The target is orotidine 5'-phosphate decarboxylase from Staphylococcus aureus: MKDLPIIALDFESKEKVNQFLDLFDESLFVKVGMELFYQEGPQLINEIKERGHDVFLDLKLHDIPNTVGKAMEGLAKLNVDLVNVHAAGGVKMMSEAIKGLRKHNQHTKIIAVTQLTSTTEDMLRHEQNIQTSIEEAVLNYAKLANAAGLDGVVCSPLESRMLTEKLGTSFLKVTPGIRPKGASQDDQHRITTPEEARQLGSTHIVVGRPITQSDNPVESYHKIKESWLV

The starting design is a 68-residue minibinder: MKTDEELRELAQKILDEAVEEAKKKGITDKKERNEFILIYFLYKYGGSDEGLRLFYAFIEKLREYRKQ

Computed backbone of the complex, before any changes:
């Protein structure tokens, strides 16, 4: 996997994806989500790979173990670089996911979503019935993902240091919620810069609107990349 | 090895099956339904021997369905 900021392709069609990618003359690392994937399918993945890019296919699979394993067997054929599941599916589900993936693919990395960035302590306690801190819940899920043989997790940048200390530097910490310094303050949630995320131990960052909705996406990307690679 | 026509017929059969399952679950929102249909294919048919050829055919059938 490339050591690049992951660009979330929040577009509604292949045409808009192609217009965006045409602005760049370098290899990228991009994220394709559920909506874009059900609209354009595996052909879009192949076209992005043919351009020389890495792909994170972000479907967050979550079902009984055998079902997820079969889906991963199918996804293994897409030659993507990163896939994910929900850690909440449990160790057996995560184990079947990587087993299915490895039937046809030895290189694709697999990570687990721990807690969504929107989860509050109140939601954790009363809606998920988890009576720990968010950090402890995330750590528990990350330990289960590691025990199942997954390559890492999706987590908050603020959790990356703890996960590095407990699970090591090679355990992937893919972190959304990143804004460049001086960017618009559209939301009130915890915001981490690319440099801060790297210092905290994130192995990768995910950036969407600050790049895809910028007046100059190439310039915005390079600013974020320079901050990340410092 | 199935022909392209055989794969299109199989893809249509799988789509009809997925649409019927969505109806049984009471899924009426278009976006939610399309996500369900894709995931249904992946979970039940993603590991099929036809591989990506079936997947390509299925996406074409799903595209046609979304236009209705």
């Amino acid at each position: 996997m490339k050591d690049l900021p992951i660009i979330a392709l929040d577009f509604e069609s292949k045409e808009k994806v192609n217009q965006f990618l045409d602005l760049f003359d370098e290899s990228l690392f991009v994220k394709v989500g559920m909506e874009l994937f059900y609209q354009e399918g595996p052909q879009l993945i192949n076209e992005i790979k043919e351009r020389g890019h890495d792909v994170f296919l972000d479907l967050k699979l979550h079902d009984i173990p055998n079902t997820v394993g079969k889906a991963m067997e199918g996804l293994a054929k897409l030659n993507v670089d990163l896939v994910n599941v929900h850690a909440a599916g449990g160790v057996k589900m995560m184990s079947e996911a990587i087993k299915g993936l490895r039937k046809h693919n030895q290189h694709t990395k697999i990570i687990a979503v721990t807690q969504l960035t929107s989860t509050t302590e109140d939601m954790l306690r009363h809606e998920q019935n988890i009576q720990t801190s968010i950090e402890e819940a995330v750590l528990n899920y990350a330990k289960l993902a590691n025990a199942a043989g997954l390559d890492g997790v999706v987590c908050s940048p603020l959790e990356s240091r703890m996960l590095t200390e407990k699970l090591g530097t090679s355990f992937l910490k893919v972190t959304p919620g990143i804004r460049p310094k001086g960017a618009s303050q559209d939301d009130q949630h915890r915001i981490t810069t690319p440099e801060e995320a790297r210092q905290l131990g994130s192995t990768h960052i995910v950036v969407g609107r600050p790049i895809t909705q910028s007046d100059n996406p190439v310039e915005s990307y390079h600013k974020i990349k320079e901050s990340w690679l410092v | 090895m199935k022909t392209d026509e055989e794969l299109r017929e199989l893809a249509q059969k799988i789509l009809d099956e997925a649409v019927e399952e969505a109806k049984k679950k009471g899924i009426t929102d278009k976006k939610e339904r399309n996500e369900f249909i894709l995931i249904y294919f992946l979970y039940k048919y993603g590991g099929s021997d036809e591989g990506l050829r079936l997947f390509y055919a299925f996406i074409e059938k799903l595209r046609e369905y979304r236009k209705q």

The site is mostly helical. On the target, Met34, Phe37 and Tyr38 form a hydrophobic patch beside the acidic Glu35 and Glu40, while the loop from Leu61 to Asp63 adjoins a helix running from Thr67 to Leu78. The binder covers this surface with its second and third helices and the loop between them. Every structure and binding effect here is computed, not measured. Each candidate is built on the running best, initially the starting design, and its mutations are kept only if it ranks higher.

Can I order K31N, N34I and L62R without worrying about losing binding? No, predicted binding drops sharply. In the starting binder, Lys31 forms a salt bridge with target Glu35, Asn34 rests against target Tyr38, and Leu62 grazes the same ring. Asparagine cannot supply lysine's charge, but the candidate has no reliable placement, so the damage cannot be traced to one mutation.

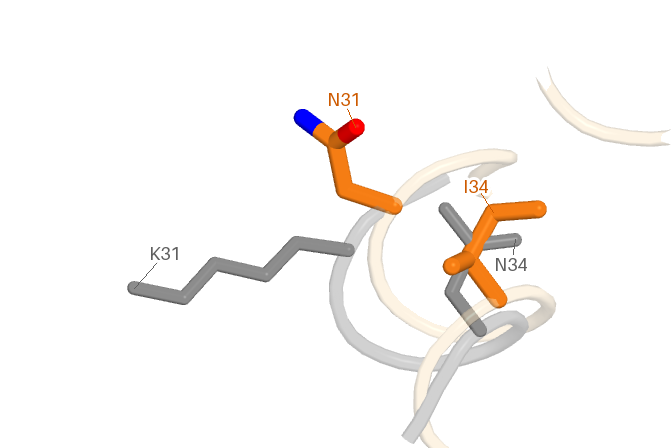
K31N and N34I, with the old binder overlaid on the new pose, old side chains gray and new ones orange; target residues, blue elsewhere, are too distant to draw. These views use one predicted model apiece and draw its polar contacts as dashes; the text counts only contacts that most of the models share.

Is this a worse binder after Y43T and S48Q? Yes, it is predicted to bind far worse, with no convincing pose. Binder Tyr43 lies against target Leu61, Asp63, Thr67 and Ala71 and hydrogen-bonds to the backbone of His62. Threonine is probably too short to span that surface. The loop mutation may also disturb binder Ser48's backbone hydrogen bond to target Lys77.

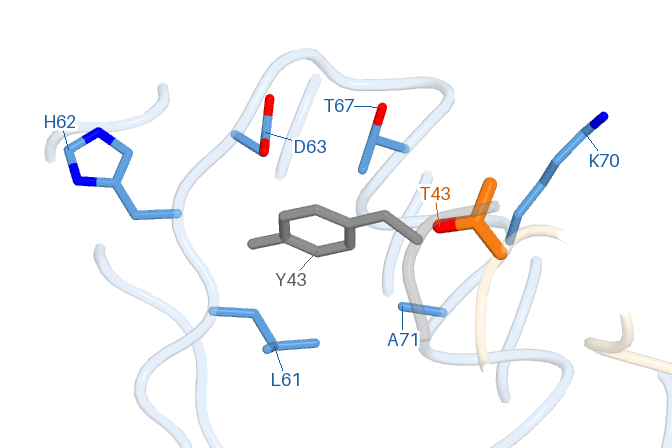
Y43T with target Leu61, His62, Asp63, Thr67 and Ala71.

Do I39L and S48Q render the binder less effective? Yes, much less effective in the prediction. Binder Ile39 originally touches target Met34, and Ser48 sits by target Lys77. Leucine keeps the hydrophobic character, while glutamine adds length in the loop. No dependable complex emerges to show why such modest changes cost so much.

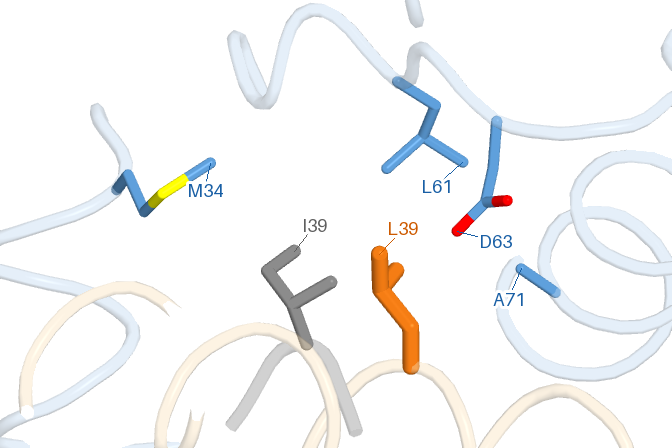
I39L with target Met34, Leu61, Asp63 and Ala71.

Which direction does predicted affinity move with L38F and Y43M? Downward. Binder Phe38 keeps leucine's contacts with target Phe37 and Tyr38 and adds Met34, but binder Met43 gives up target Ala71 and the His62 hydrogen bond. Binder Arg63 also loses its salt bridge to target Glu40, and the Glu35 residues of the two chains come unfavorably close. These costs may outweigh the added packing.

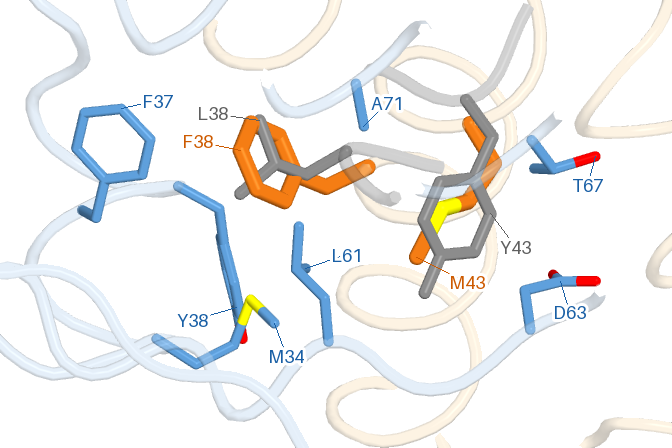
Y43M and L38F with target Met34, Phe37, Tyr38, Leu61, Asp63 and Thr67.

Can I safely order Y43W and L52W? No, binding likely falls steeply, and the pose becomes uncertain. Tryptophan lacks the hydroxyl of binder Tyr43 and is much bulkier than binder Leu52, which leans on target Lys77. Either large ring could be hard to accommodate.

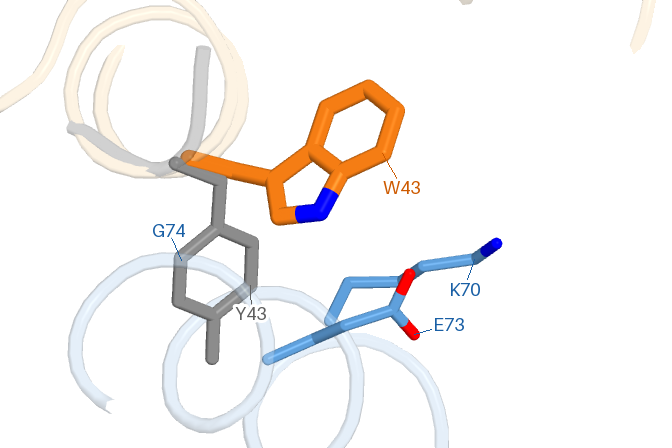
Y43W with target Lys70, Glu73 and Gly74, the old binder overlaid on the new pose.

Is the binder worse than the running best after G47Y and L52D? Yes, modelled binding is far worse, with no settled placement. Binder Gly47 only skims target Lys70, Glu73 and Gly74, and a tyrosine may crowd that spot. Aspartate at binder position 52 could in principle pair with target Lys77, but it sacrifices leucine's nonpolar surface.

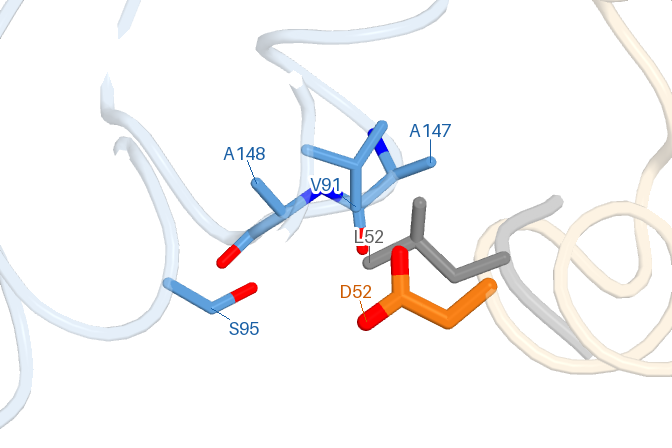
L52D with target Val91, Ser95, Ala147 and Ala148, the old binder overlaid on the new pose.

Do K31F and Y43N make the binder less effective? Yes, it is expected to be far less effective. Phenylalanine cannot form the salt bridge to target Glu35, and asparagine has no ring to lay against target Leu61 and Ala71. Either loss could explain the lack of a credible pose.

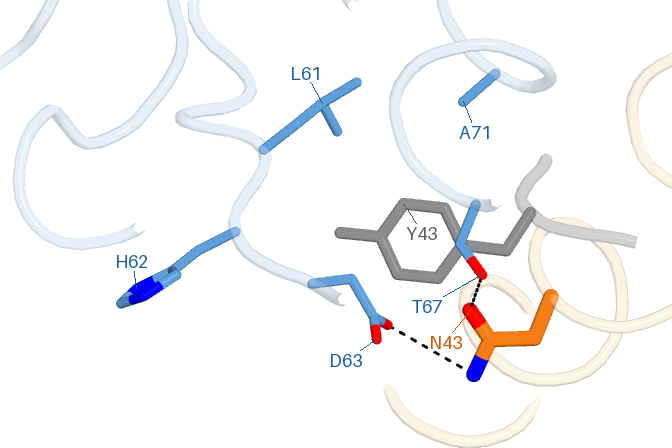
Y43N with target Leu61, His62, Asp63, Thr67 and Ala71.

Which way does computed affinity go with L38D and I39Y? Steeply downward. Binder Leu38 and Ile39 cover the target's Met34, Phe37 and Tyr38. Burying a charge there is probably costly, as is squeezing in a larger neighbor, though the new complex is too uncertain to confirm either.

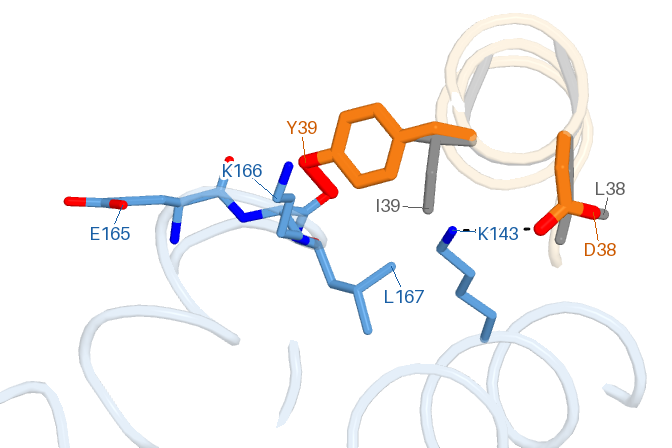
I39Y and L38D with target Lys143, Glu165, Lys166 and Leu167, the old binder overlaid on the new pose.

Can I order F55M and I59T without sacrificing binding? Yes, predicted binding improves, and this becomes the running best. Binder Met55 keeps phenylalanine's contact with target Pro42 and trades Phe37 for Leu78. Binder Thr59 stays on target Gly41 and adds Pro42, while binder Leu52 leaves target Lys77. Slimmer side chains may let the third helix sit more comfortably here.

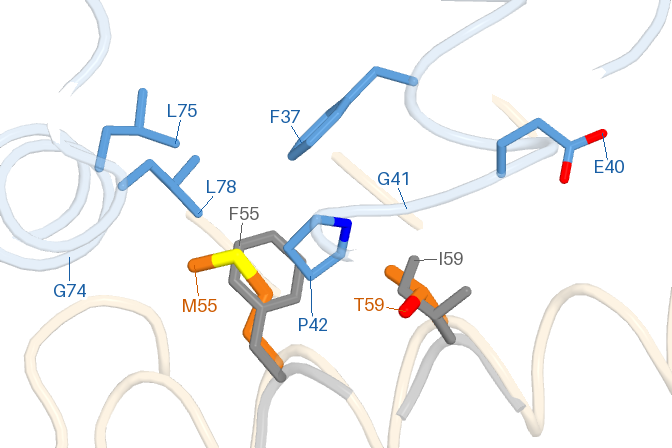
I59T and F55M with target Phe37, Gly41, Pro42 and Leu78.

Is this a worse binder after Y43V and L62M? Yes, far worse by prediction. Binder Val43 touches only target Lys70 and Ala71, abandoning the loop that tyrosine reaches. The salt bridge to target Glu35 and binder Ile39's contact with target Met34 also go. Binder Met62 engages target Tyr38 more fully than leucine does, and hydrogen bonds appear to target Tyr38 and Lys77, apparently without compensating.

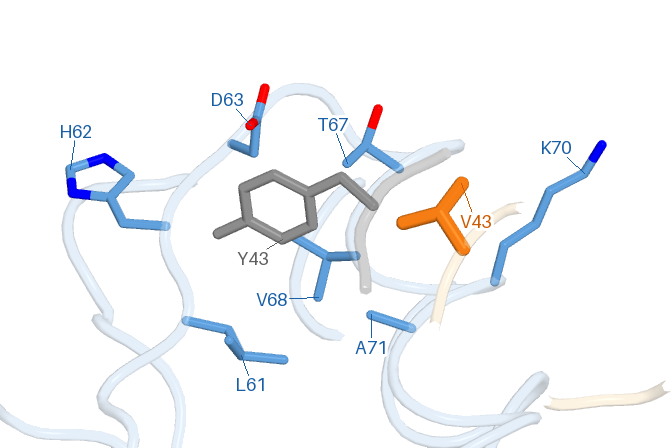
Y43V with target Leu61, His62, Asp63, Lys70 and Ala71.

Do N34M, Y43R and Y56T leave the binder less effective? Yes, computed binding is much weaker. Binder Arg43 gains a salt bridge to target Asp63 but loses Leu61, His62 and Ala71, suggesting that a charge pair is a poor substitute for tyrosine's fit. Binder Thr56 may share the blame, keeping target Gln43 but losing Pro42, while binder Met34 still meets target Tyr38.

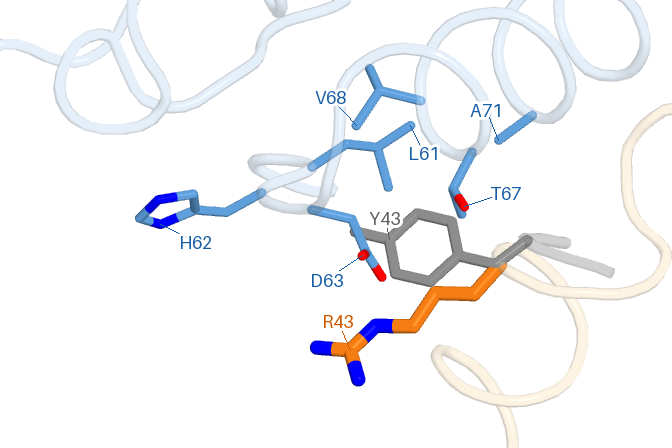
Y43R with target Leu61, His62, Asp63, Thr67 and Ala71.

Where does predicted affinity move with L38F and G47A? Slightly upward, so both carry forward. Binder Phe38 again extends across target Met34, Phe37 and Tyr38. Binder Ala47 exchanges glycine's backbone hydrogen bond to target Lys70 for packing against Lys70 and Glu73. Binder Leu42 also picks up target Ala71. This hints that Y43M was the liability when paired with L38F, although neither candidate tests the phenylalanine alone.

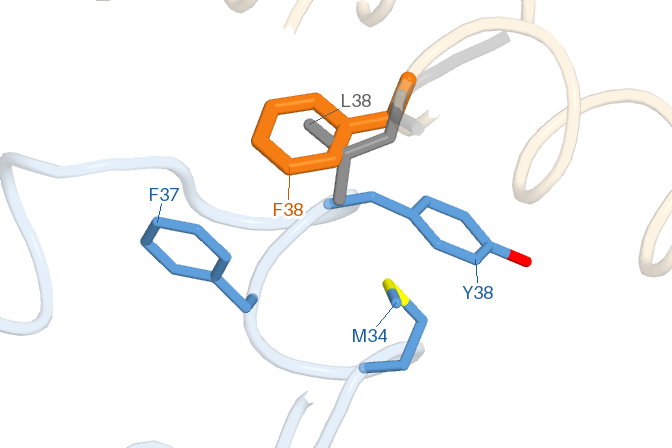
L38F with target Met34, Phe37 and Tyr38.

Can I order I39L, L62F and R66M and expect to keep binding? Yes, a slight improvement is predicted, and all three stay. Binder Leu39 holds the contact with target Met34, and binder Phe62 the one with target Tyr38. Binder Met66 loses arginine's hydrogen bond to the backbone of target Gln39 but rests against both Gln39 and Tyr38. More nonpolar cover around that ring may help. The tolerance of I39L here also casts suspicion on its earlier partner, S48Q.

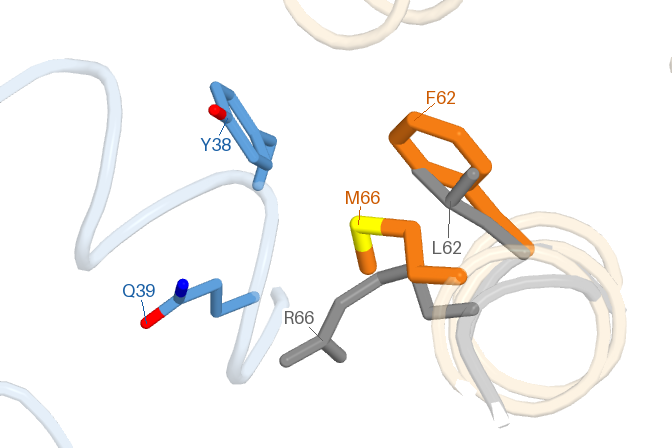
R66M and L62F with target Tyr38 and Gln39.

Is the binder any worse after D4E and G46S? No, it is predicted to bind better and becomes the running best. Binder position 4, in the first helix, has no lasting target contact before or after. Binder Ser46 brushes target Lys70 and Gly74, as glycine does, and now Ala71 too. Such faint contacts do not explain the gain.

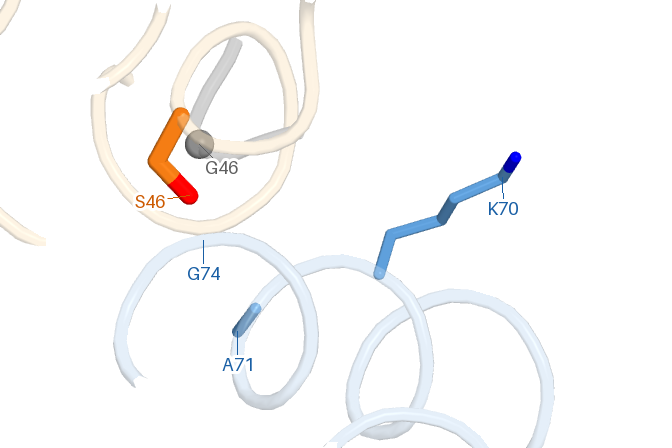
G46S with target Lys70, Ala71 and Gly74.

Do N34V, E35F and T59Q render the binder less effective? Yes, predicted binding is far poorer, with no trustworthy pose. Binder Asn34 and Glu35 lie against target Tyr38 and Met34 respectively, and binder Thr59 against target Gly41 and Pro42. Valine is a weak helix former, and the other replacements need more room, so several causes are plausible.

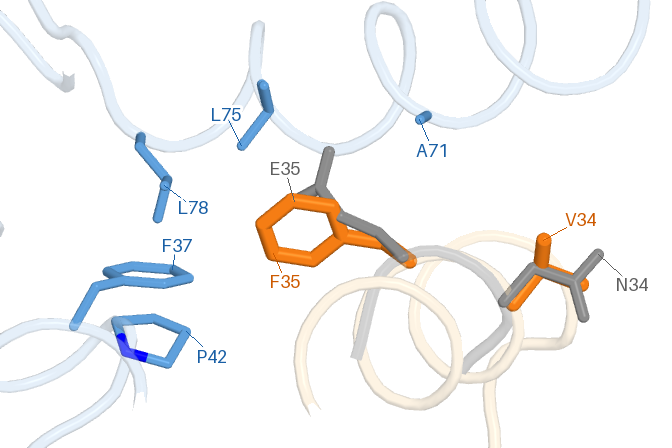
E35F and N34V with target Phe37, Pro42, Ala71, Leu75 and Leu78, the old binder overlaid on the new pose.

Which direction does modelled affinity take with R63E? Sharply downward, and this time a single mutation is responsible. Binder Arg63 hydrogen-bonds to the backbone of target Gln39 and Glu40. Glutamate cannot donate those bonds and probably repels target Glu40, which could explain why the binder no longer finds a definite position.

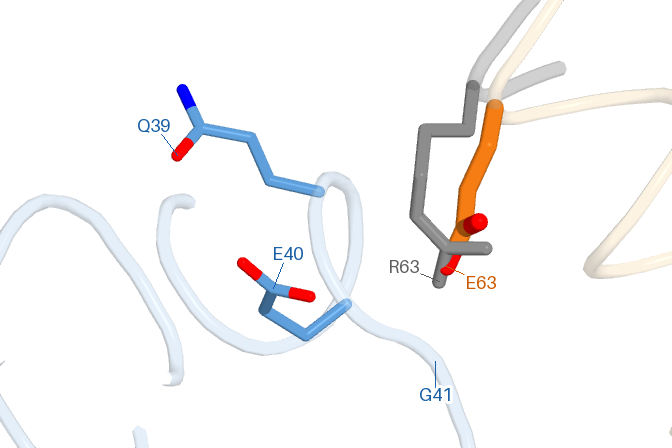
R63E with target Gln39, Glu40 and Gly41.

Can I order R63K without worrying about binding? Yes, binding is expected to hold about steady, so the running best keeps its arginine. Binder Lys63 replaces the backbone hydrogen bonds with a salt bridge to target Glu40, and binder Thr59 gains a hydrogen bond to target Gln43. Alongside R63E, this suggests that positive charge matters more than arginine's exact geometry.

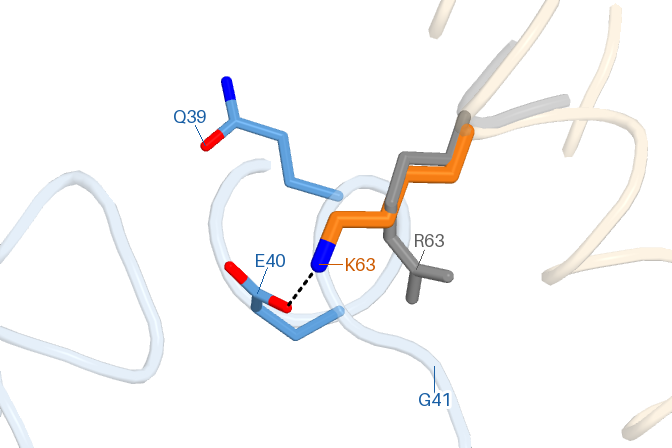
R63K with target Gln39, Glu40 and Gly41.

Is this a worse binder after S48G? No, computed binding improves, and the mutation is kept. By this stage binder Ser48 only grazes target Lys77, and glycine restores the backbone hydrogen bond seen at the start. Binder Tyr43 also reaches target Val68. Glycine may allow a loop shape that is harder for serine or glutamine to adopt.

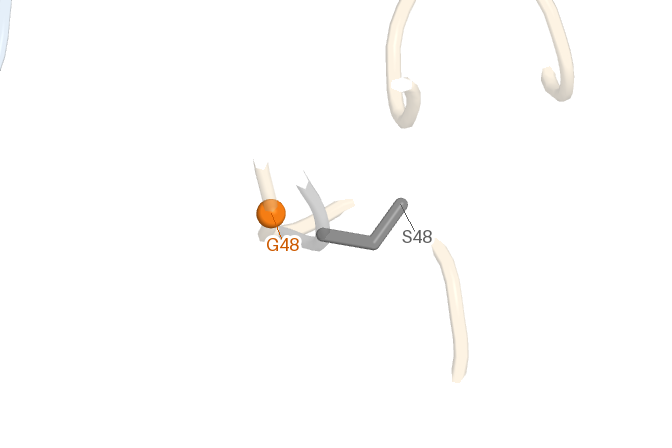
S48G, with no target residue near enough to draw.

Do F38Y, L52D and R63H make the binder less effective? Yes, far less effective by prediction, and its placement is unresolved. The mutations bring a hydroxyl to the target's hydrophobic patch, put a charge where binder Leu52 now meets target Pro42, and leave a mostly neutral histidine in place of the arginine pairing with target Glu40. Any of these could contribute.

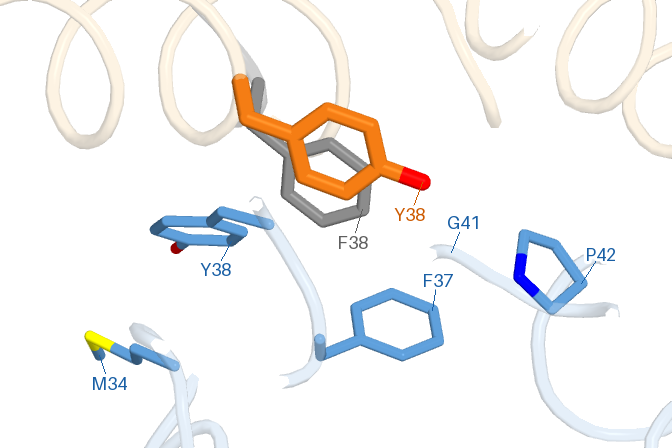
Binder F38Y with target Met34, Phe37, Tyr38, Gly41 and Pro42.

The best design overall carries D4E, L38F, I39L, G46S, G47A, S48G, F55M, I59T, L62F and R66M. It is predicted to bind far better than the start, with a confidently modelled interface.

Its sequence is: MKTEEELRELAQKILDEAVEEAKKKGITDKKERNEFIFLYFLYKYSAGDEGLRLMYAFTEKFREYMKQ

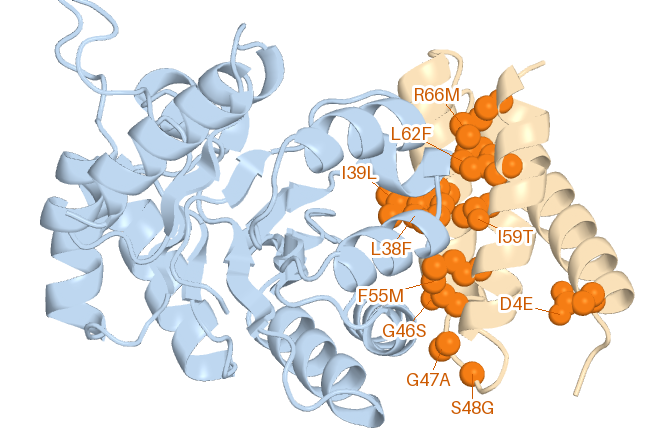
The final complex, with the target pale blue, the binder pale orange and side chains that differ from the start as orange spheres.

Against this target, the predictions favor a tyrosine at binder position 43, long enough to reach the backbone of target His62 and broad enough to cover Leu61 and Ala71. Every candidate replacing it fares worse, though each carries other mutations too. They also favor hydrophobic side chains at binder positions 38, 39, 62 and 66 around target Met34, Phe37 and Tyr38, with binder Leu52, Met55, Tyr56 and Thr59 surrounding target Pro42.

At the acidic edge, the predictions favor arginine or lysine at binder position 63 for target Glu40 and, less certainly, binder Lys31 for target Glu35. The binder's loop does best with small residues along target Lys70 to Lys77, especially glycine at binder position 48. The clearest thing to avoid is an acid at binder position 63. Candidates with several mutations also argue against acids at binder positions 38 and 52, and against bulky side chains in the loop.